Side-chain swaps in an antibody Fv against a carboxymuconolactone decarboxylase family protein

How does an antibody grip a surface where charged side chains, small hydrophobic patches and exposed backbone lie side by side? That is the problem posed by this site of helices and loops on a carboxymuconolactone decarboxylase family protein from Alphaproteobacteria.

Target sequence: MARYREITLAEMTPDQRRVHDLIVAGRRGRFGGPFQLLIRAPEICEHAAKLGEHLRWGTSLPDRLSELAIVTTAQFWRAQYEWYAHAPLAEKAGVPAAAIEAIRRGDTPSFELKDEALVYRVCTDLFKTRRLSDTTFNEAVTTLGETGLTEVIAIIGYYTLIGNILNVFRVAVPEGTTPPFPE

Starting Fv: VH: QVQLVQSGAEVKKPGASVKVSCKASGYTFTDYRINWVRQATGQGLEWMGWMLVEYGVTGYAQKFQGRVTMTRNTSISTAYMELSSLRSEDTAVYYCAREKLETPNDDDFRMDVWGQGTTVTVSS VL: QSVLTQPPSVSAAPGQKVTISCSGSSSLMNKNDVYWYQQLPGTAPKLLIYSNSNRPSGIPDRFSGSKSGTSATLGITGLQTGDEADYYCGTVGGRGVLTTVFGGGTKLTVL

Predicted structure:
Amino acid sequence: MARYREITLAEMTPDQRRVHDLIVAGRRGRFGGPFQLLIRAPEICEHAAKLGEHLRWGTSLPDRLSELAIVTTAQFWRAQYEWYAHAPLAEKAGVPAAAIEAIRRGDTPSFELKDEALVYRVCTDLFKTRRLSDTTFNEAVTTLGETGLTEVIAIIGYYTLIGNILNVFRVAVPEGTTPPFPE
Amino acid sequence: QVQLVQSGAEVKKPGASVKVSCKASGYTFTDYRINWVRQATGQGLEWMGWMLVEYGVTGYAQKFQGRVTMTRNTSISTAYMELSSLRSEDTAVYYCAREKLETPNDDDFRMDVWGQGTTVTVSS
Amino acid sequence: QSVLTQPPSVSAAPGQKVTISCSGSSSLMNKNDVYWYQQLPGTAPKLLIYSNSNRPSGIPDRFSGSKSGTSATLGITGLQTGDEADYYCGTVGGRGVLTTVFGGGTKLTVL
């Protein structure tokens, strides 16, 4: 059961309403999910909404690599709603279905594409060691460019933030949906 | 039956304003966005802007910023588009169209139901 | 000039197949889905395809859509004289404020 009830428009302060209106006007087209929680801190909510919009729709990365990084991050944090929302997007973007399922289970996925294997390794090395080796870093710059690697790292950090919000405040997957992770 | 019914044809002089109405029926009006799209004779579709009905939030095409105002009256399920400082090149058919987001993880912006159109003629 | 490029016209005989292309920049096409609208003469546009390839209820399966790279394609098989119309592709875009962009339209003639 979610720890915060949903805030209605009528209940919003002027600052919350301003940020709500900014979010619905943007690429998302609606207000909900983690922003229902974040709206309790309207300035944080505004910055998170703007950053997240860029990370989803404004990067140099193919959606395939962005969504792979997102679902890998969601699995690391066992973020039920984050996985629910992004696993279908990862498949639509061309991440192999078998790889997505392996990630969900906590198994090591197999990738034929070099850039997919690299992005997965960047995510998992960062989670495991809190660093990238010089070898992995140099390969990532060669494969993704400086801009692309920076964007992947930013995605991992941002979806860690969102995952923590979703987990702490117990945002559930929709009724009738099987949660992707045991709990 | 879901439908959008627009107000009748208008003839205006340059410099005037026009306000076109779009009455919704057969669905929950506040669950949707209303777009306005115009089409000059023999030309393509030109997007003017949207209004998110529940909140009254709007987004306008850059070309129409400062001249267009989109509003609604939810008690009668009616959307409005007002275009000011009319010029002859504003002569067109003006359409309203509703737009729905299907689910939280459905990222499409389909315009699935359109009004019949309102002809606005601007002539000296 | 439209941000989305369509051929101005295409034609084919009844029963034949036709395709209509829609192309745009990589930043637009790689990040956003494509929609198709049919406008029969003297009528309002009608949604034909959404999210690149999905058909709304009531649209026959001889209408199909796809997207590859920076190009989207509307396919129509088993052409009928009633398919004679203008066809528009559309997508979303914009920075900070969601916008809709239409292609210039393609007139289909069924000969």

All structures and outcomes here come from computation, not from experiment. Numbering is sequential along each chain. Binder residues are marked VH or VL, and unmarked residues belong to the target. Each design is built on and compared with the current lead, initially the starting Fv.

1. Q: Is VH p.Tyr55Phe beneficial, detrimental or neutral? A: Neutral, by prediction. In CDR-H2, the tyrosine rests against Leu9, His20 and Val24. Phenylalanine keeps Leu9 and His20 but loses Val24, while CDR-H3 contacts shift. The hydroxyl appears dispensable, and the starting Fv remains the current lead.

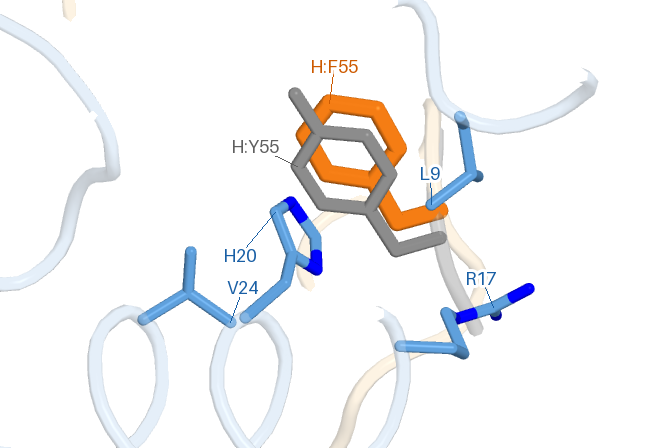
VH p.Tyr55Phe beside Leu9, Arg17, His20 and Val24, with the old side chain gray, the new one orange and target residues blue. Throughout, dashed lines are the polar contacts of just the one model drawn; the text follows the consensus of the predictions, so the two can differ.

2. Q: Does VH p.Tyr55Ser raise binding? A: It doesn't; predicted binding is flat. Serine gives up the ring's packing, and its backbone hydrogen-bonds to Arg17. Even the ring seems to contribute little net benefit, but the swap is not kept.

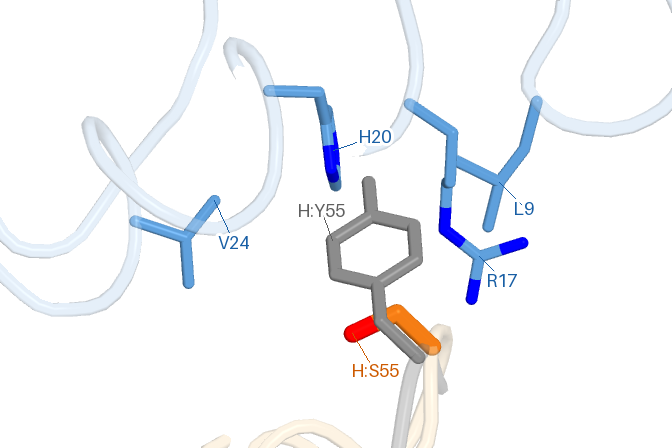
VH p.Tyr55Ser with target Leu9, Arg17, His20 and Val24.

3. Q: After VH p.Pro104Glu and VL p.Val92Ile, does the Fv bind more or less avidly? A: Apparently neither; modelled binding looks unchanged. In CDR-H3, glutamate trades proline's contact with Arg30 for packing against Tyr81 and Tyr84 and a hydrogen bond to Tyr84. In CDR-L3, the larger isoleucine leans on Arg27, which valine only grazes. The added contacts bring no evident gain, and neither swap is retained.

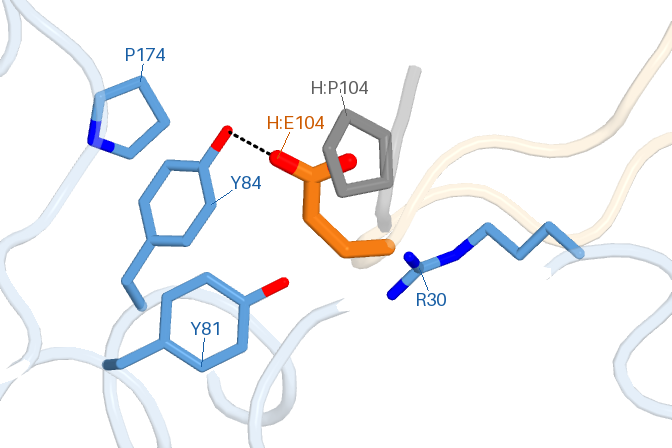
VH p.Pro104Glu with target Arg30, Tyr81, Tyr84 and Pro174.

4. Q: Which label fits VH p.Pro104Glu alone: beneficial, detrimental or neutral? A: Neutral, as computed. Glutamate again leaves Arg30 for Tyr81 and Tyr84. Its hydrogen bond may only repay the cost of drawing a carboxylate out of water. The current lead keeps its proline.

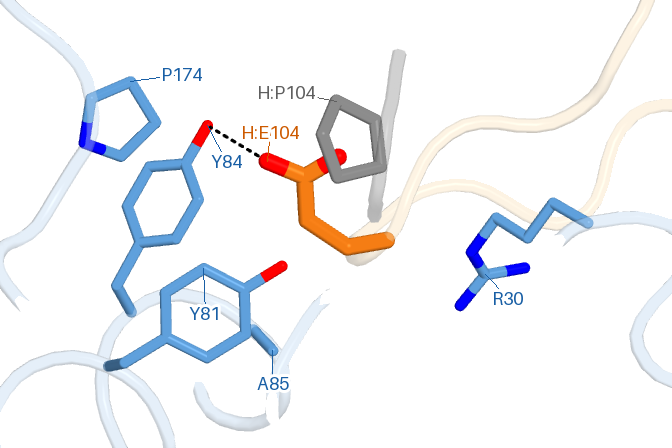
VH p.Pro104Glu with target Arg30, Tyr81, Tyr84, Ala85 and Pro174.

5. Q: Does VL p.Leu98Val raise binding? A: It does, in the prediction. This CDR-L3 position keeps its backbone-to-backbone hydrogen bond with Ala25 and its contact with Arg27, and valine also meets Gly26. Elsewhere, VH Arg33 gains a hydrogen bond to the Val24 backbone, and VH Asn105 leaves Ala85. The shorter, beta-branched side chain probably fits more snugly where the target's helix turns into a loop. This design becomes the current lead.

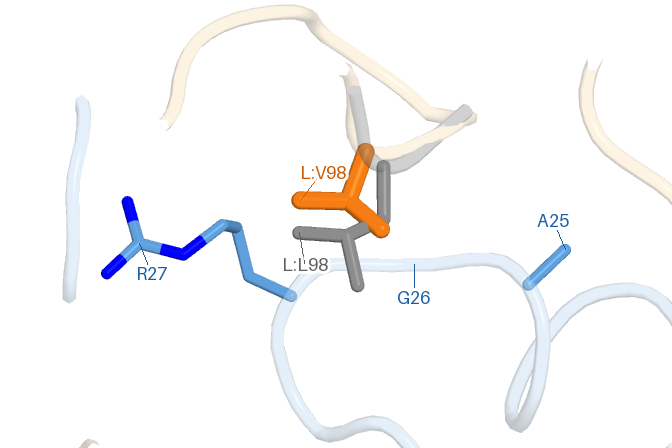
VL p.Leu98Val with target Ala25, Gly26 and Arg27.

6. Q: After VH p.Phe109Met, is the target bound more or less avidly? A: Neither, it seems; predicted binding holds level. The CDR-H3 phenylalanine only brushes Arg27, and methionine finds no lasting partner. The salt bridge from VH Asp107 to Arg27 also disappears, at no apparent cost. The swap is set aside.

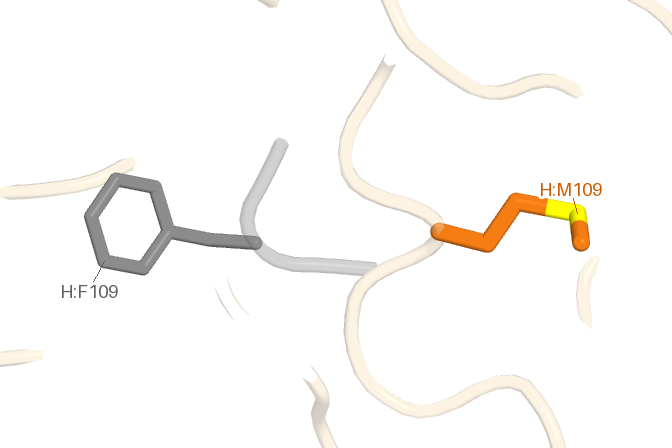
VH p.Phe109Met, with the old binder overlaid on the new pose and no target residue near enough to draw.

7. Q: Are VH p.Tyr55His and VL p.Val98Asp together beneficial, detrimental or neutral? A: Detrimental, by a large predicted margin. In the current lead, the tyrosine lies against Leu9, His20 and Val24, and the valine against Gly26 and Arg27. The new Fv cannot be placed reliably, so its contacts are unknown. Since VH position 55 tolerates phenylalanine and serine, suspicion falls on a charged aspartate pressed against target backbone, though neither swap is isolated. Both are dropped.

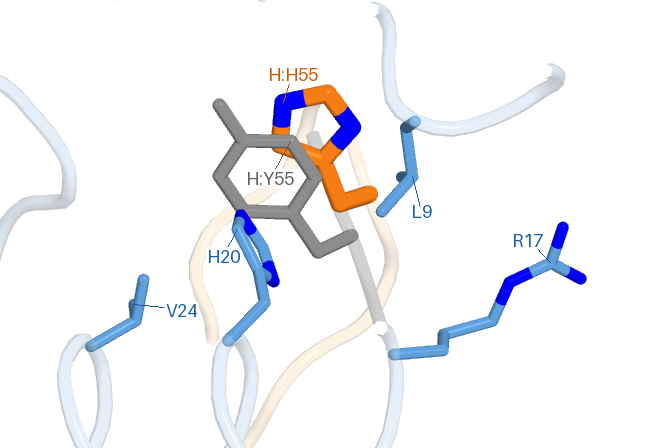
VH p.Tyr55His with target Leu9, Arg17, His20 and Val24.

8. Q: Do VH p.Arg33Asn and VH p.Asp107Trp raise binding? A: They don't; they are predicted to lower it. In CDR-H1, the shorter asparagine loses arginine's hydrogen bond to the Val24 backbone. In CDR-H3, tryptophan exchanges the Arg27 salt bridge for contact with Arg56 and Leu89. Lost reach, lost charge or added bulk could each be responsible. The current lead stands.

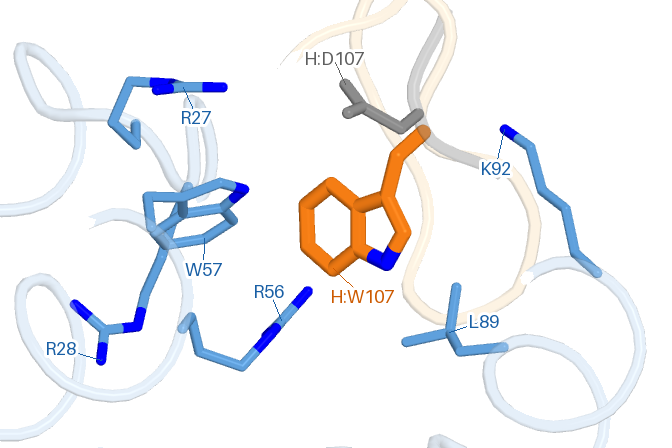
VH p.Asp107Trp with target Arg27, Arg28, Arg56, Trp57, Leu89 and Lys92.

9. Q: With VH p.Pro104Glu and VL p.Asp33Gly, does the Fv bind more or less avidly? A: Apparently neither; computed binding is about the same. Glutamate settles against Arg30 and Tyr81, which proline only skims, and hydrogen-bonds to Tyr81. Glycine removes the CDR-L1 salt bridge to Lys92, but VH Asp107 switches from Arg27 to Lys92, perhaps compensating. Neither swap carries forward.

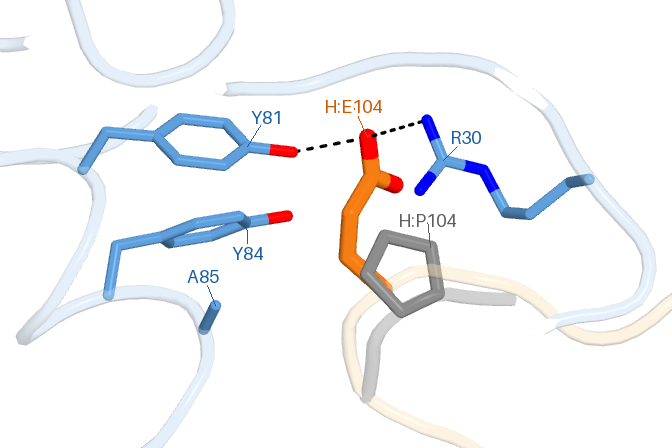
VH p.Pro104Glu with target Arg30, Tyr81, Tyr84 and Ala85.

10. Q: Does VL p.Arg95Lys count as beneficial, detrimental or neutral? A: Neutral, in the model. Neither arginine nor lysine holds a steady contact from this CDR-L3 position, so one long cation seems as good as the other, despite some shuffling of CDR-H3 contacts. The current lead is unchanged.

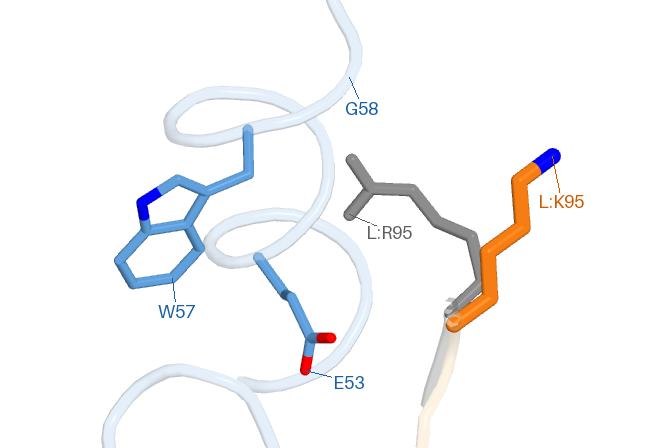
VL p.Arg95Lys with target Glu53, Trp57 and Gly58.

11. Q: Does VL p.Val97Phe raise binding? A: It doesn't; predicted binding falls. Phenylalanine presses against Ala25, which valine scarcely reaches, but neighbouring VL Val98 loses Gly26. The bulky ring may disturb the close fit of CDR-L3, and the swap is discarded.

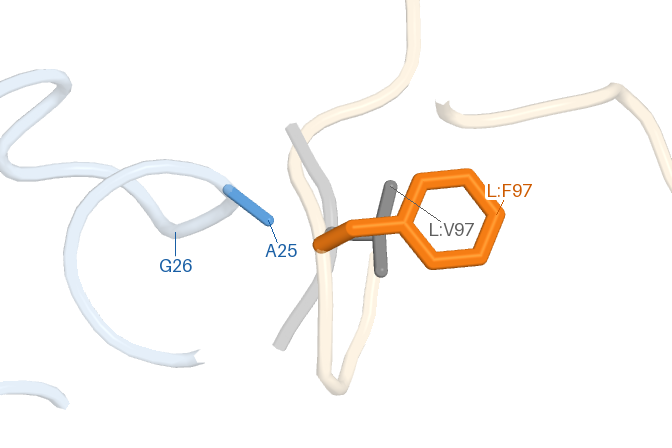
VL p.Val97Phe with target Ala25 and Gly26.

12. Q: After VH p.Leu52Tyr and VL p.Arg95Leu, does the Fv bind more or less avidly? A: More avidly, the prediction suggests. In CDR-H2, tyrosine preserves the Val24 contact and adds a hydrogen bond to the Gly29 backbone. In CDR-L3, leucine replaces an unengaged arginine and nestles against Glu53 and Trp57, whose indole suits a nonpolar partner. VH Leu101 also reaches Gly29, while VH Asp107 loses its bridge to Arg27. Either swap or both could supply the gain, and both enter the current lead.

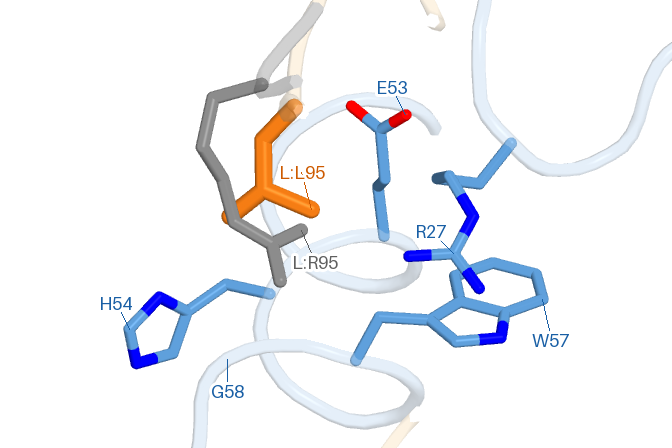
VL p.Arg95Leu with target Arg27, Glu53, His54, Trp57 and Gly58.

13. Q: Is VH p.Tyr52Leu with VL p.Asn30Gly beneficial, detrimental or neutral? A: Detrimental, as modelled. Leucine still meets Val24 but cannot make the hydrogen bond to Gly29. Glycine removes only a glancing contact with Asp63, though it may also loosen CDR-L1. The result fits a useful role for the tyrosine without isolating it, and neither swap is kept.

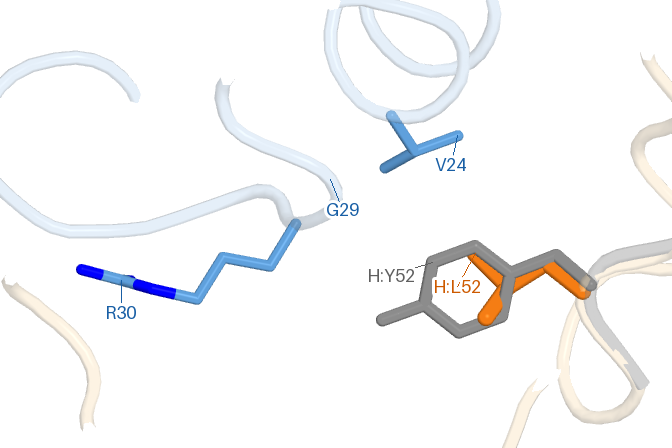
VH p.Tyr52Leu with target Val24, Gly29 and Arg30.

14. Q: Do VH p.Tyr52Ser and VL p.Lys31Asp raise binding? A: They don't; they lower it in the model. Serine loses the Gly29 bond and hardly reaches Val24. The CDR-L1 lysine lies along Trp57 and Thr59, hydrogen-bonds to Thr59 and the Leu61 backbone, and pairs with Asp63. Aspartate, short and oppositely charged, merely grazes Arg27 and Trp57, and VL Asp33 loses Lys92 too. Both swaps plausibly hurt, and both are left behind.

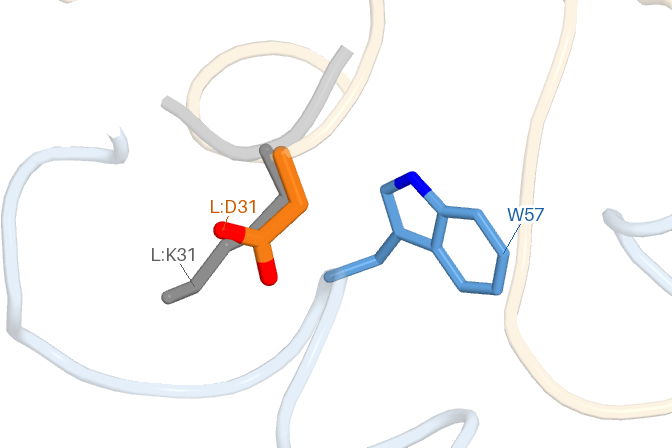
VL p.Lys31Asp with target Trp57, the old binder overlaid on the new pose.

15. Q: After VH p.Glu102Pro, does the Fv bind more or less avidly? A: More avidly, by prediction. The CDR-H3 glutamate has no stable partner, whereas proline fits against Arg28 and Gly29 and hydrogen-bonds through its backbone to Arg30. VH Pro104 now meets Tyr81 and VH Asn105 engages Tyr84, although VH Arg33 releases Val24 and VH Leu101 leaves Gly29. Proline may stiffen the loop in a shape that suits the target. The swap is kept.

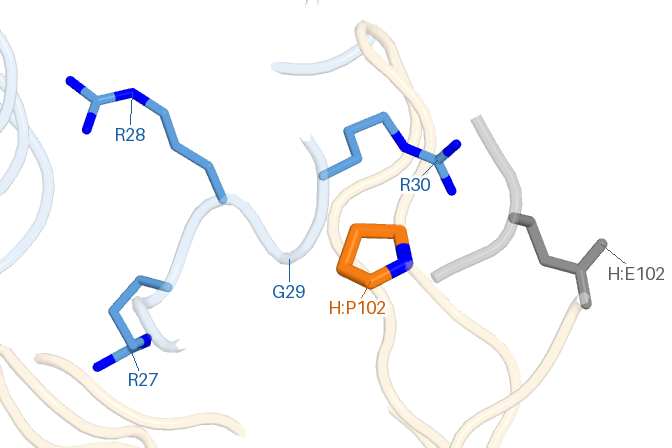
VH p.Glu102Pro with target Arg27, Arg28, Gly29 and Arg30, the old binder overlaid on the new pose.

Design 15 is the best overall, combining VH p.Leu52Tyr, VH p.Glu102Pro, VL p.Arg95Leu and VL p.Leu98Val. Its interface is modelled with confidence, and its predicted binding is far better than that of the starting Fv.

Final Fv: VH: QVQLVQSGAEVKKPGASVKVSCKASGYTFTDYRINWVRQATGQGLEWMGWMYVEYGVTGYAQKFQGRVTMTRNTSISTAYMELSSLRSEDTAVYYCAREKLPTPNDDDFRMDVWGQGTTVTVSS VL: QSVLTQPPSVSAAPGQKVTISCSGSSSLMNKNDVYWYQQLPGTAPKLLIYSNSNRPSGIPDRFSGSKSGTSATLGITGLQTGDEADYYCGTVGGLGVVTTVFGGGTKLTVL

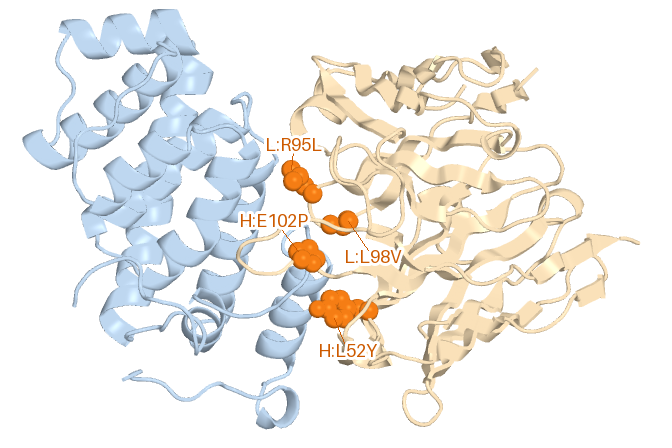
The whole final complex, target pale blue and binder pale orange, with side chains that differ from the start as orange spheres.

What does this target want from a binder? The predictions favor a close fit along Val24 to Arg30, with hydrogen bonds that involve backbone. Compact valine at VL 98 and proline at VH 102 each help as single swaps. Tyrosine at VH 52, reaching Gly29, and leucine at VL 95, against Trp57, are favored as a pair. The final model also places VL Lys31 at Thr59, Leu61 and Asp63, VH Asn105 at Tyr84, and binder aspartates around Lys92, though their separate contributions are untested.

VH 55, 104 and 109 each tolerate some change, and extra contacts alone promise no gain. The predictions disfavor a bulky ring at VL 97. Less certainly, because the evidence comes from paired swaps, they also argue against aspartate at VL 98 or VL 31, a smaller residue at VH 52, and asparagine at VH 33 combined with tryptophan at VH 107.